The target is a lipocalin-like domain-containing protein from Flavobacteriales.

Target sequence: MFKVFCLASFLAVSSLINAQKITKENVTGFWKLKEAGFYEGKEKVIKEFDNCRLMRNYAIREDGFAVYNYTEGSVGNCSPSEPRLSFWRIVENRIQFYVDDQNILEEVVVIMNKDNTITFSSYIPERKKVDGDAFAEKIANTVHYDILEKQ

Starting binder sequence: MKKLKKKLIKFLKKLAKYLTYMSHDFLEFVVKSYAKHVNVDVSDVEENDLIEFGYAFLEYVRKENKQ

Structure prediction before any mutation:
Amino acid sequence: MFKVFCLASFLAVSSLINAQKITKENVTGFWKLKEAGFYEGKEKVIKEFDNCRLMRNYAIREDGFAVYNYTEGSVGNCSPSEPRLSFWRIVENRIQFYVDDQNILEEVVVIMNKDNTITFSSYIPERKKVDGDAFAEKIANTVHYDILEKQ
Amino acid sequence: MKKLKKKLIKFLKKLAKYLTYMSHDFLEFVVKSYAKHVNVDVSDVEENDLIEFGYAFLEYVRKENKQ
């Protein structure tokens, strides 16, 4: 009884520490891309970005709007593209970027990291099955991530 | 380049049913992965094309979510 209770309490505390609750307060901010990549099995594959692409960012605002700023070009010729404007809301450990209740543009699993960064990653609640197309199935189940630094 | 764009849009529409993460960076990954898969040089894919694919994809996903 005591050993099981202590183990369960330890696991609950460890889970809370490792998966910090996200709140409007801690996700609000200006978040600049620091790193992006994907996983092939257990192996992390980091995308190579130049300084222009590392200017990409999310402005997650207290007024309920989110702006994703997409930059393109090269060093010295780096310009913003048309930004993506949406509303945003928290659902458990996820952020939904949406236009209306029926139109979710993007949904990401969110991790608040210890180093003043936030991780957005693919939300894949169940493995997708794409009959007759192994490549499409691989892509649909690939976990992507962005690590962004609060400015 | 027109033939690749047409095939890529068809592929993106197939994936729209299964994708939950749709940043422009992810769409760039999908475009590059598809081009590599079909043995086409990704250097011919312009960034403006990626933006156009991104908006077309988001509009397609929006329509699917209404149904």
């Amino acid at each position: 009884m005591f050993k099981v209770f202590c183990l369960a309490s330890f696991l609950a505390v460890s889970s809370l520490i490792n998966a910090q609750k996200i709140t409007k307060e801690n996700v609000t901010g200006f978040w600049k891309l620091k790193e992006a990549g994907f996983y092939e099995g257990k192996e992390k594959v980091i995308k190579e970005f130049d300084n222009c692409r590392l200017m990409r960012n999310y402005a997650i605002r207290e007024d309920g709007f989110a702006v994703y700023n997409y930059t393109e070009g090269s060093v010295g010729n780096c310009s913003p593209s048309e930004p993506r404007l949406s509303f945003w809301r928290i659902v458990e450990n996820r952020i939904q970027f949406y236009v209306d209740d029926q139109n979710i543009l993007e949904e990401v699993v969110v991790i608040m990291n210890k180093d003043n960064t936030i991780t957005f990653s693919s939300y894949i609640p169940e493995r997708k099955k794409v009959d007759g197309d192994a490549f499409a199935e691989k892509i649909a189940n690939t976990v992507h991530y962005d690590i962004l630094e609060k400015q | 380049m027109k033939k690749l764009k047409k095939k890529l849009i068809k592929f993106l529409k197939k994936l729209a049913k299964y994708l939950t993460y749709m940043s422009h960076d992810f769409l760039e990954f999908v475009v590059k992965s598809y081009a590599k898969h079909v043995n086409v040089d990704v250097s011919d894919v312009e960034e403006n094309d990626l933006i156009e694919f991104g908006y077309a994809f988001l509009e397609y996903v929006r329509k699917e979510n209404k149904q």

All structures and changes in binding described here are computed predictions, unconfirmed by measurement.

## Design 1: Y18K/Y55W

With the starting binder as the template, what does Y18K/Y55W do in helices 1 and 3?

Predicted binding is reduced, and the template stays. Binder Tyr18 lies against target Lys128 and Val130, while binder Tyr55 only grazes target Glu82. A lysine beside Lys128 may be repelled, but the edited binder cannot be placed reliably, and either edit could be responsible.

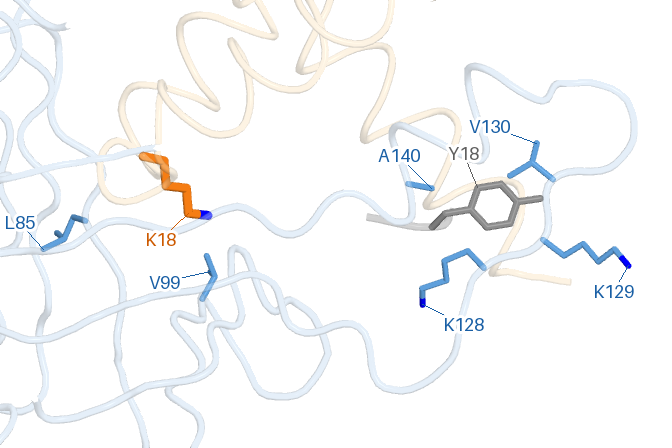
Y18K, laid onto the earlier pose near target Lys128, Lys129 and Val130, with the old side chain gray, the new one orange and target residues blue. These views use one predicted model apiece and draw its polar contacts as dashes; the text goes by what most predictions agree on, which may be fewer bonds.

## Design 2: Y21H/F29H

How does Y21H/F29H fare, placing histidines in helices 1 and 2?

The pair is expected to hurt. In the template, binder Tyr21 touches target Glu106, and binder Phe29 nestles among target Phe38, Ile139, Thr142 and His144. A smaller, more polar ring may suit that largely nonpolar patch poorly, though the edits come together and the new binding arrangement is uncertain.

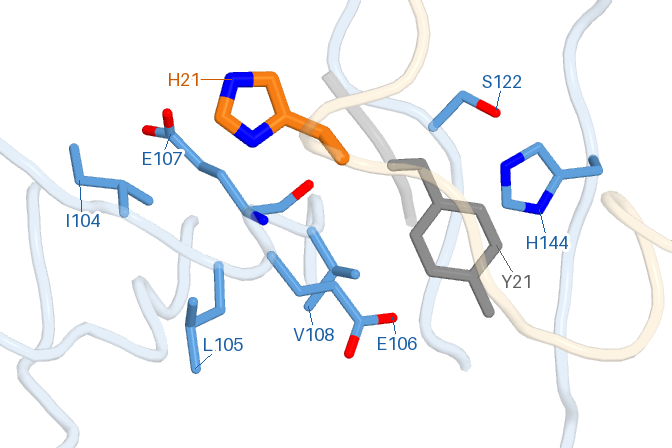
Y21H beside target Leu105, Glu106 and Glu107.

## Design 3: I51K

What happens when I51K adds a positive charge to helix 3?

Predicted binding is improved, and this design becomes the template. Binder Ile51 rests against the acidic target Glu72. Lys51 makes no lasting contact here, but its charge plausibly suits that neighborhood better than a hydrocarbon does. Elsewhere, binder Val30 gains packing against target Ile139.

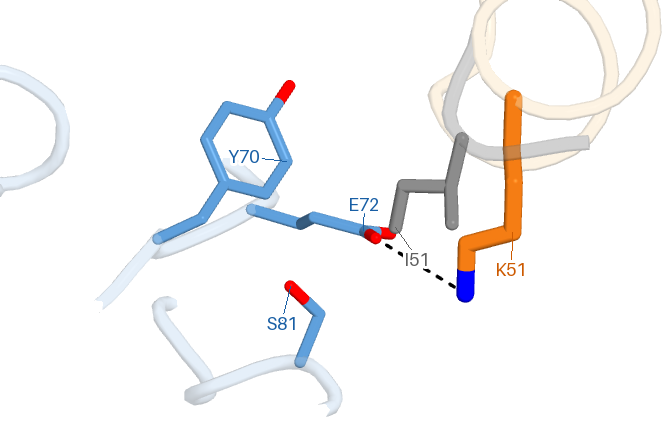
I51K near target Tyr70, Glu72 and Ser81.

## Design 4: F26E/V30T

Does a more polar helix 2, through F26E/V30T, help or hurt?

It is expected to hurt. Binder Phe26 touches target Thr142 and His144, whereas Glu26 keeps only His144. Binder Thr30 still meets target Ile139, but brings a hydroxyl where valine offers a methyl group. Poorer nonpolar packing is a possible cause, though neither edit is isolated.

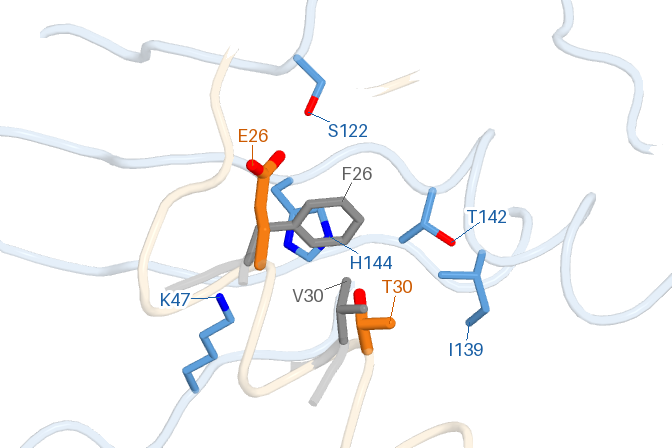
F26E/V30T with target Ile139, Thr142 and His144.

## Design 5: K14Q/E47A

What follows when K14Q/E47A removes charges from helices 1 and 3?

Predicted binding is sharply reduced, with no dependable placement of the binder. Glutamine cannot keep the salt bridge from binder Lys14 to target Asp133. Binder Glu47 sits near the like-charged target Glu72, so alanine should ease a repulsion. The lost bridge is therefore a reasonable suspect, but an unproven one.

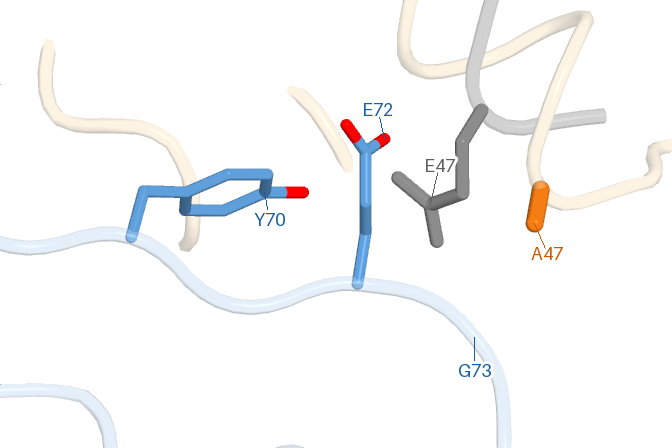
E47A near target Tyr70, Glu72 and Gly73.

## Design 6: L19V/E47L

How does the binder respond to L19V/E47L in helices 1 and 3?

This pair is predicted to boost binding, and both edits enter the template. Binder Val19 touches target Ala140 as leucine does. Binder Leu47 has no stable partner but removes the negative charge near target Glu72. Binder Leu15 also gains contact with Ala140, while binder Val30 and Tyr34 lose theirs with target Ile139 and Phe135. Charge relief, repacking or both may contribute.

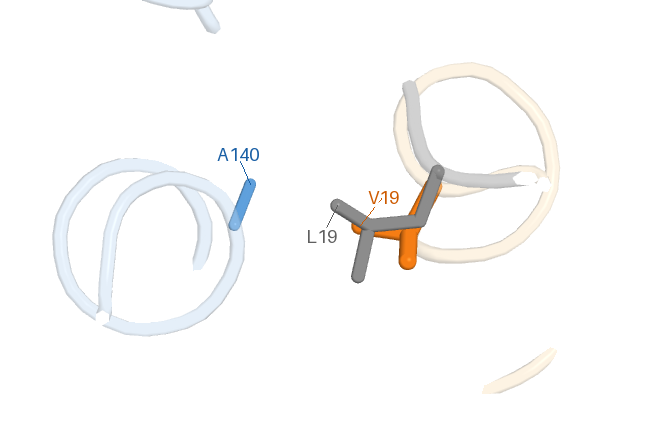
L19V next to target Ala140.

## Design 7: H37V

What is the effect of H37V in helix 2?

It is expected to hurt badly. Binder His37 leans on target Phe135, a contact that Val37 does not hold. The binder shifts, losing the salt bridge from its Glu28 to target Arg53 and the packing of its Phe29 against target Ile139. A ring long enough to reach Phe135 may help position the whole helix.

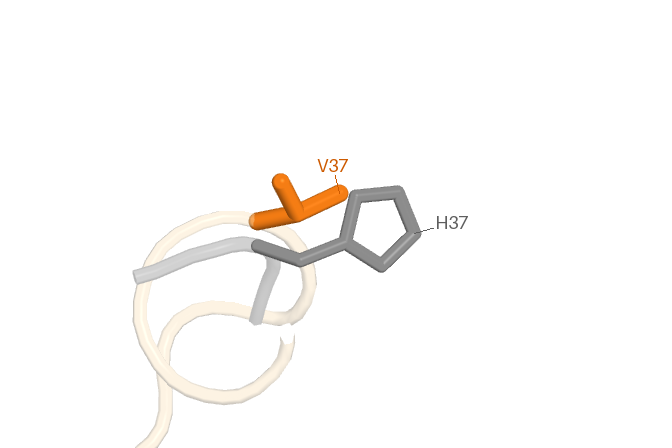
H37V, with the old binder laid onto the new pose and no target residue close enough to draw.

## Design 8: H24V

What about the same exchange earlier in helix 2, H24V?

Predicted binding is reduced. Both His24 and Val24 of the binder touch target Tyr70, and binder Glu28 even gains a salt bridge to target Arg56. The contacts do not explain the decline, although a flat ring may fit against tyrosine better than a branched side chain.

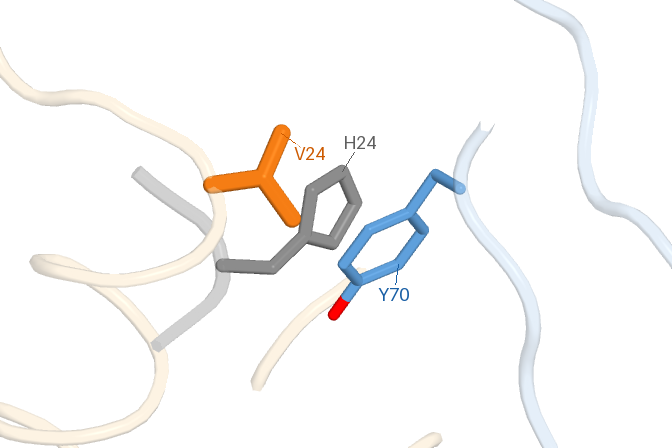
H24V beside target Tyr70.

## Design 9: Y18M/E28S

Where does Y18M/E28S, in helices 1 and 2, take the design?

The edits are predicted to diminish binding. Binder Met18 keeps contact with target Val130 and adds Ala140, but Tyr18's backbone hydrogen bond with target Lys128 disappears as the binder moves. Binder Ser28 escapes the like charge of target Glu72 while giving up the salt bridge to target Arg53. Either lost polar link could matter.

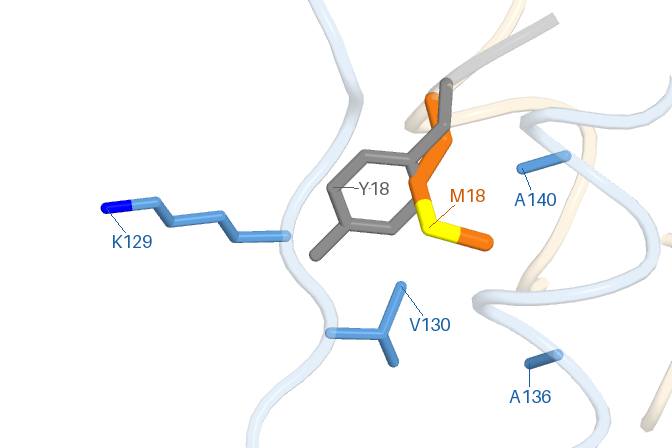
Y18M among target Lys129, Val130, Ala136 and Ala140.

## Design 10: L15G/F29Y

What comes of L15G/F29Y, which removes a side chain in helix 1 and adds a hydroxyl in helix 2?

Predicted binding is greatly reduced, and the binder's position becomes uncertain. Glycine cannot replace binder Leu15's packing against target Ile139 and Ala140, and it tends to destabilize helices. Binder Tyr29 must also accommodate its hydroxyl near target Phe38. This design cannot separate the two effects.

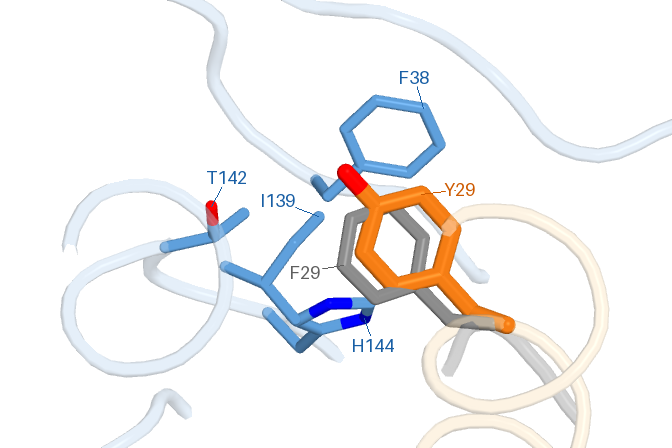
F29Y with target Phe38, Ile139, Thr142 and His144.

## Design 11: Y18R/K51R

How do the arginines of Y18R/K51R fare in helices 1 and 3?

Predicted binding is essentially unchanged, so the template stays. Binder Arg18 preserves tyrosine's contacts with target Lys128 and Val130 and adds a hydrogen bond to the backbone of target Lys129. Binder Lys51 forms a salt bridge with target Glu72 in the current template, and Arg51 does likewise. Both arginines appear to take over existing jobs.

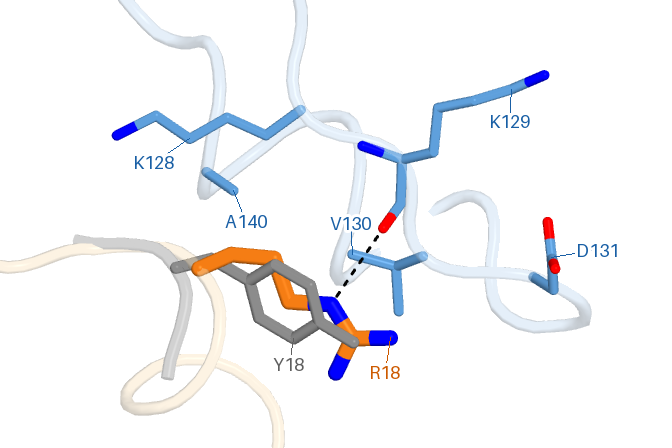
Y18R alongside target Lys128, Lys129 and Val130.

## Design 12: F11Y

What does a single added hydroxyl, F11Y, do in helix 1?

The edit is predicted to diminish binding severely. Binder Tyr11 meets target Phe135 and Ala136 just as Phe11 does, while binder Leu15 trades target Ala140 for Ala136. Such similar contacts do not account for the size of the drop. One possibility is the cost of burying a hydroxyl against a nonpolar surface without a hydrogen-bond partner.

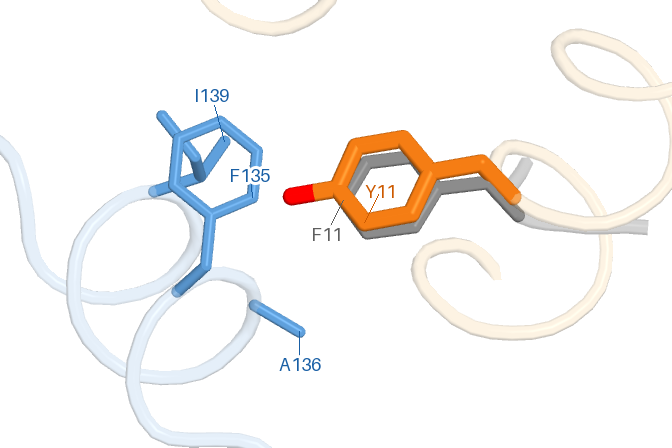
F11Y near target Phe135, Ala136 and Ile139.

## Design 13: L15Q

How does L15Q play out, one turn further along helix 1?

It is expected to hurt greatly. Binder Leu15 sits against target Ile139 and Ala140, whereas Gln15, in a displaced binder, touches target Leu85 and hydrogen-bonds to the backbone of target Pro83. Binder Phe11 and Lys14 lose their usual partners too. The nonpolar face of the target helix seems poorly suited to an amide.

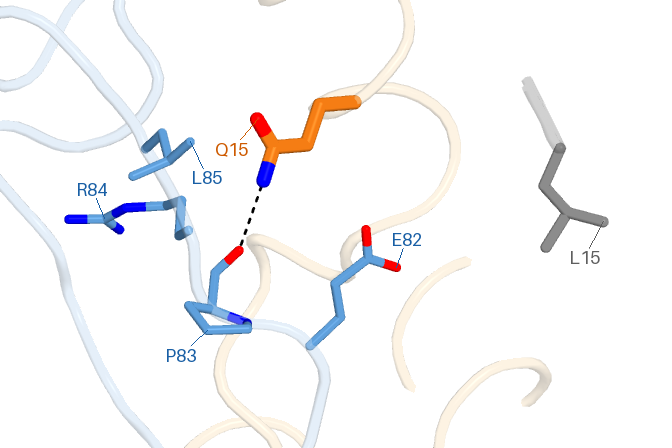
L15Q near target Pro83, Arg84 and Leu85, with the old binder laid onto the new pose.

## Design 14: F29Y/H37Y

What happens when F29Y/H37Y places tyrosines in helix 2?

Predicted binding is about the same, and neither edit is kept. Binder Tyr37 retains histidine's contact with target Phe135. With the binder shifted, its Tyr29 stays on target Phe38, leaves Ile139, Thr142 and His144, and hydrogen-bonds to target Glu40. New contacts may offset the lost packing. Tyr29 is tolerated here, which points toward L15G as the larger problem in design 10.

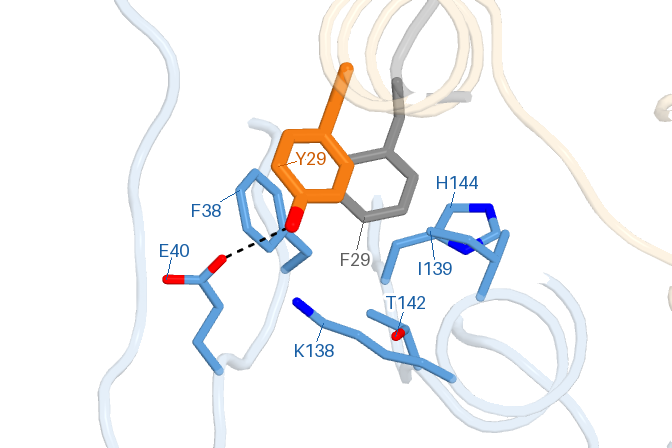
F29Y with target Phe38, Glu40 and Ile139.

## Design 15: L15Q/F26L

What results from L15Q/F26L, in helices 1 and 2?

Predicted binding is strongly reduced. Binder Leu26 maintains phenylalanine's contact with target His144, but binder Gln15 finds no lasting partner in place of target Ile139 and Ala140. The binder moves, and its Val19 also leaves Ala140. Since L15Q alone causes a large drop, it probably dominates here.

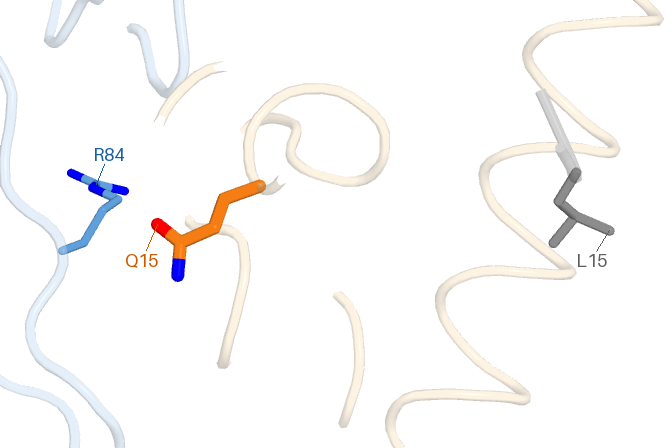
L15Q near target Arg84, with the old binder laid onto the new pose.

## Design 16: F29S

How does helix 2 respond to the small side chain of F29S?

This edit is expected to hurt severely. Binder Ser29 hydrogen-bonds to target Lys47 but abandons the ring's packing against target Phe38, Ile139, Thr142 and His144. The new bond apparently cannot make up for leaving that patch uncovered.

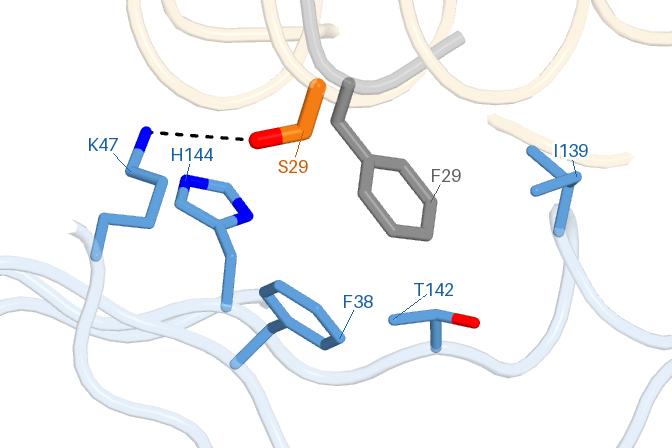
F29S among target Phe38, Lys47, Ile139, Thr142 and His144.

## Design 17: F26E/L58K

What do the new charges of F26E/L58K do in helices 2 and 3?

They are predicted to boost binding, and both join the template. Binder Glu26 touches target His144 as phenylalanine does, and binder position 58 has no persistent target contact before or after. Binder Tyr18 gains a hydrogen bond to the backbone of target Lys129, while binder Leu15 moves from target Ile139 and Ala140 to Ala136. These contacts do not clearly explain the gain. The opposite result in design 4 suggests that F26E's companion edit or template matters.

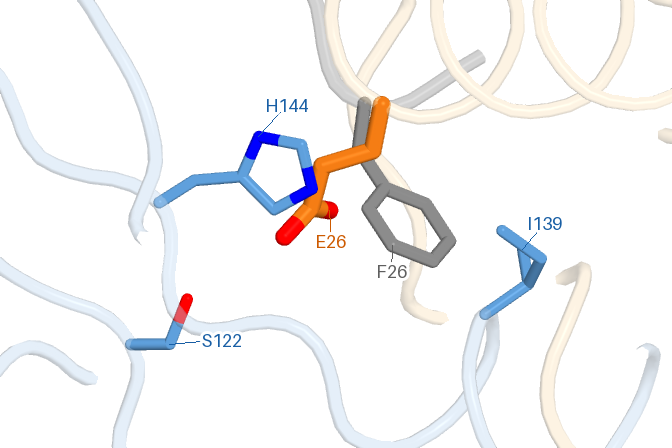
F26E near target Ser122, Ile139 and His144.

## Design 18: M22Q/L47R

What is the result of M22Q/L47R, in a loop and helix 3?

Predicted binding is much reduced. Neither original binder residue holds a target contact; Gln22 now brushes target Leu105, and Arg47 meets target Gly73. Elsewhere, binder Glu26 and Ser33 lose contact with target His144 and Ile139. The old nonpolar residues may support the binder's own fold, but the cause is unresolved.

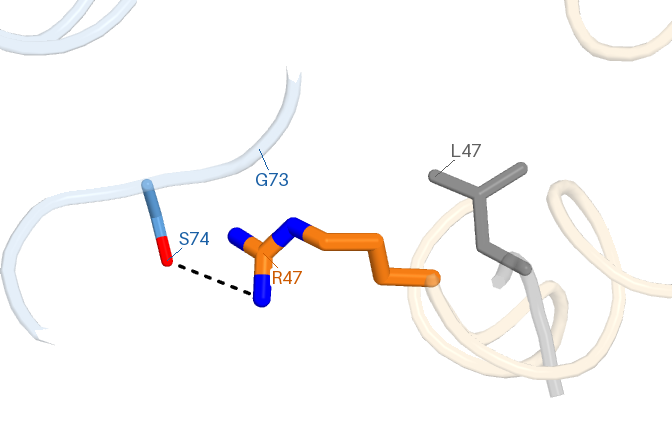
L47R by target Gly73 and Ser74, with the old binder laid onto the new pose.

## Design 19: D25N

What happens when D25N turns an acid in helix 2 into an amide?

The change is predicted to diminish binding greatly. Binder Asp25 forms a salt bridge with target Arg56, despite lying near target Glu72. In a shifted pose, Asn25 makes hydrogen bonds with target Lys47, Arg56 and Asp146 and touches target Phe49. Since the side chains are similar in shape, the negative charge appears to be worth more than these replacements.

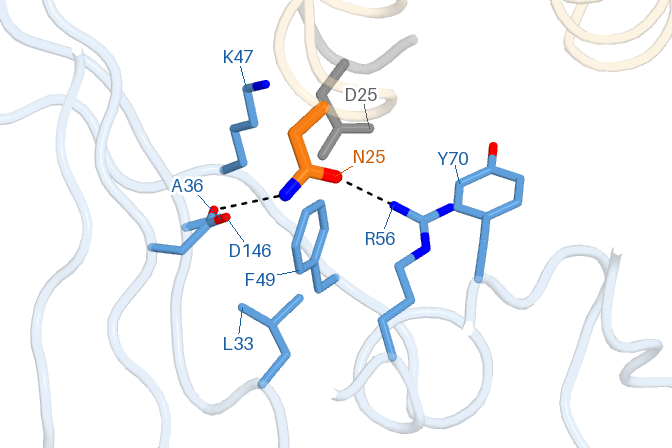
D25N with target Lys47, Phe49, Arg56 and Asp146.

## What this target wants

The best binder is design 17, which carries L19V/F26E/E47L/I51K/L58K. Its modelled interface is confident, and its predicted binding is greatly improved over the start.

Final sequence: MKKLKKKLIKFLKKLAKYVTYMSHDELEFVVKSYAKHVNVDVSDVELNDLKEFGYAFKEYVRKENKQ

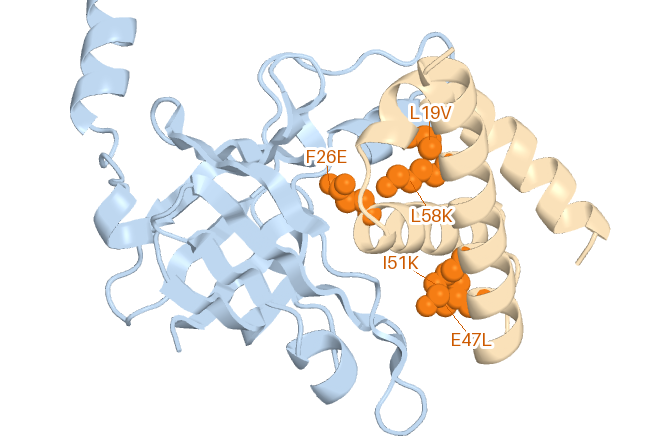
The final complex, with the target pale blue, the binder pale orange and the side chains that differ from the start as orange spheres.

The predictions favor nonpolar coverage of the target helix bearing Phe135, Ala136 and Ile139. On the binder, that means phenylalanine at 11, leucine at 15 and a ring at 37, with Val30 alongside. Binder position 29 calls for a large aromatic side chain against target Phe38.

Around this core, the predictions favor matched charges, most clearly binder Asp25 opposite target Arg56 and a positive residue at binder position 51 near target Glu72. Support for the bridges from binder Lys14 and Glu28 to target Asp133 and Arg53, and for leucine at binder position 47, comes only from paired edits. Binder position 18 appears to accept tyrosine or arginine along the target loop from Lys128 to Val130.

On the binder, the predictions argue against polar groups at 11 or 15, a small residue at 29, valine at 24 or 37, and loss of the charge at 25, even when the replacement brings new hydrogen bonds.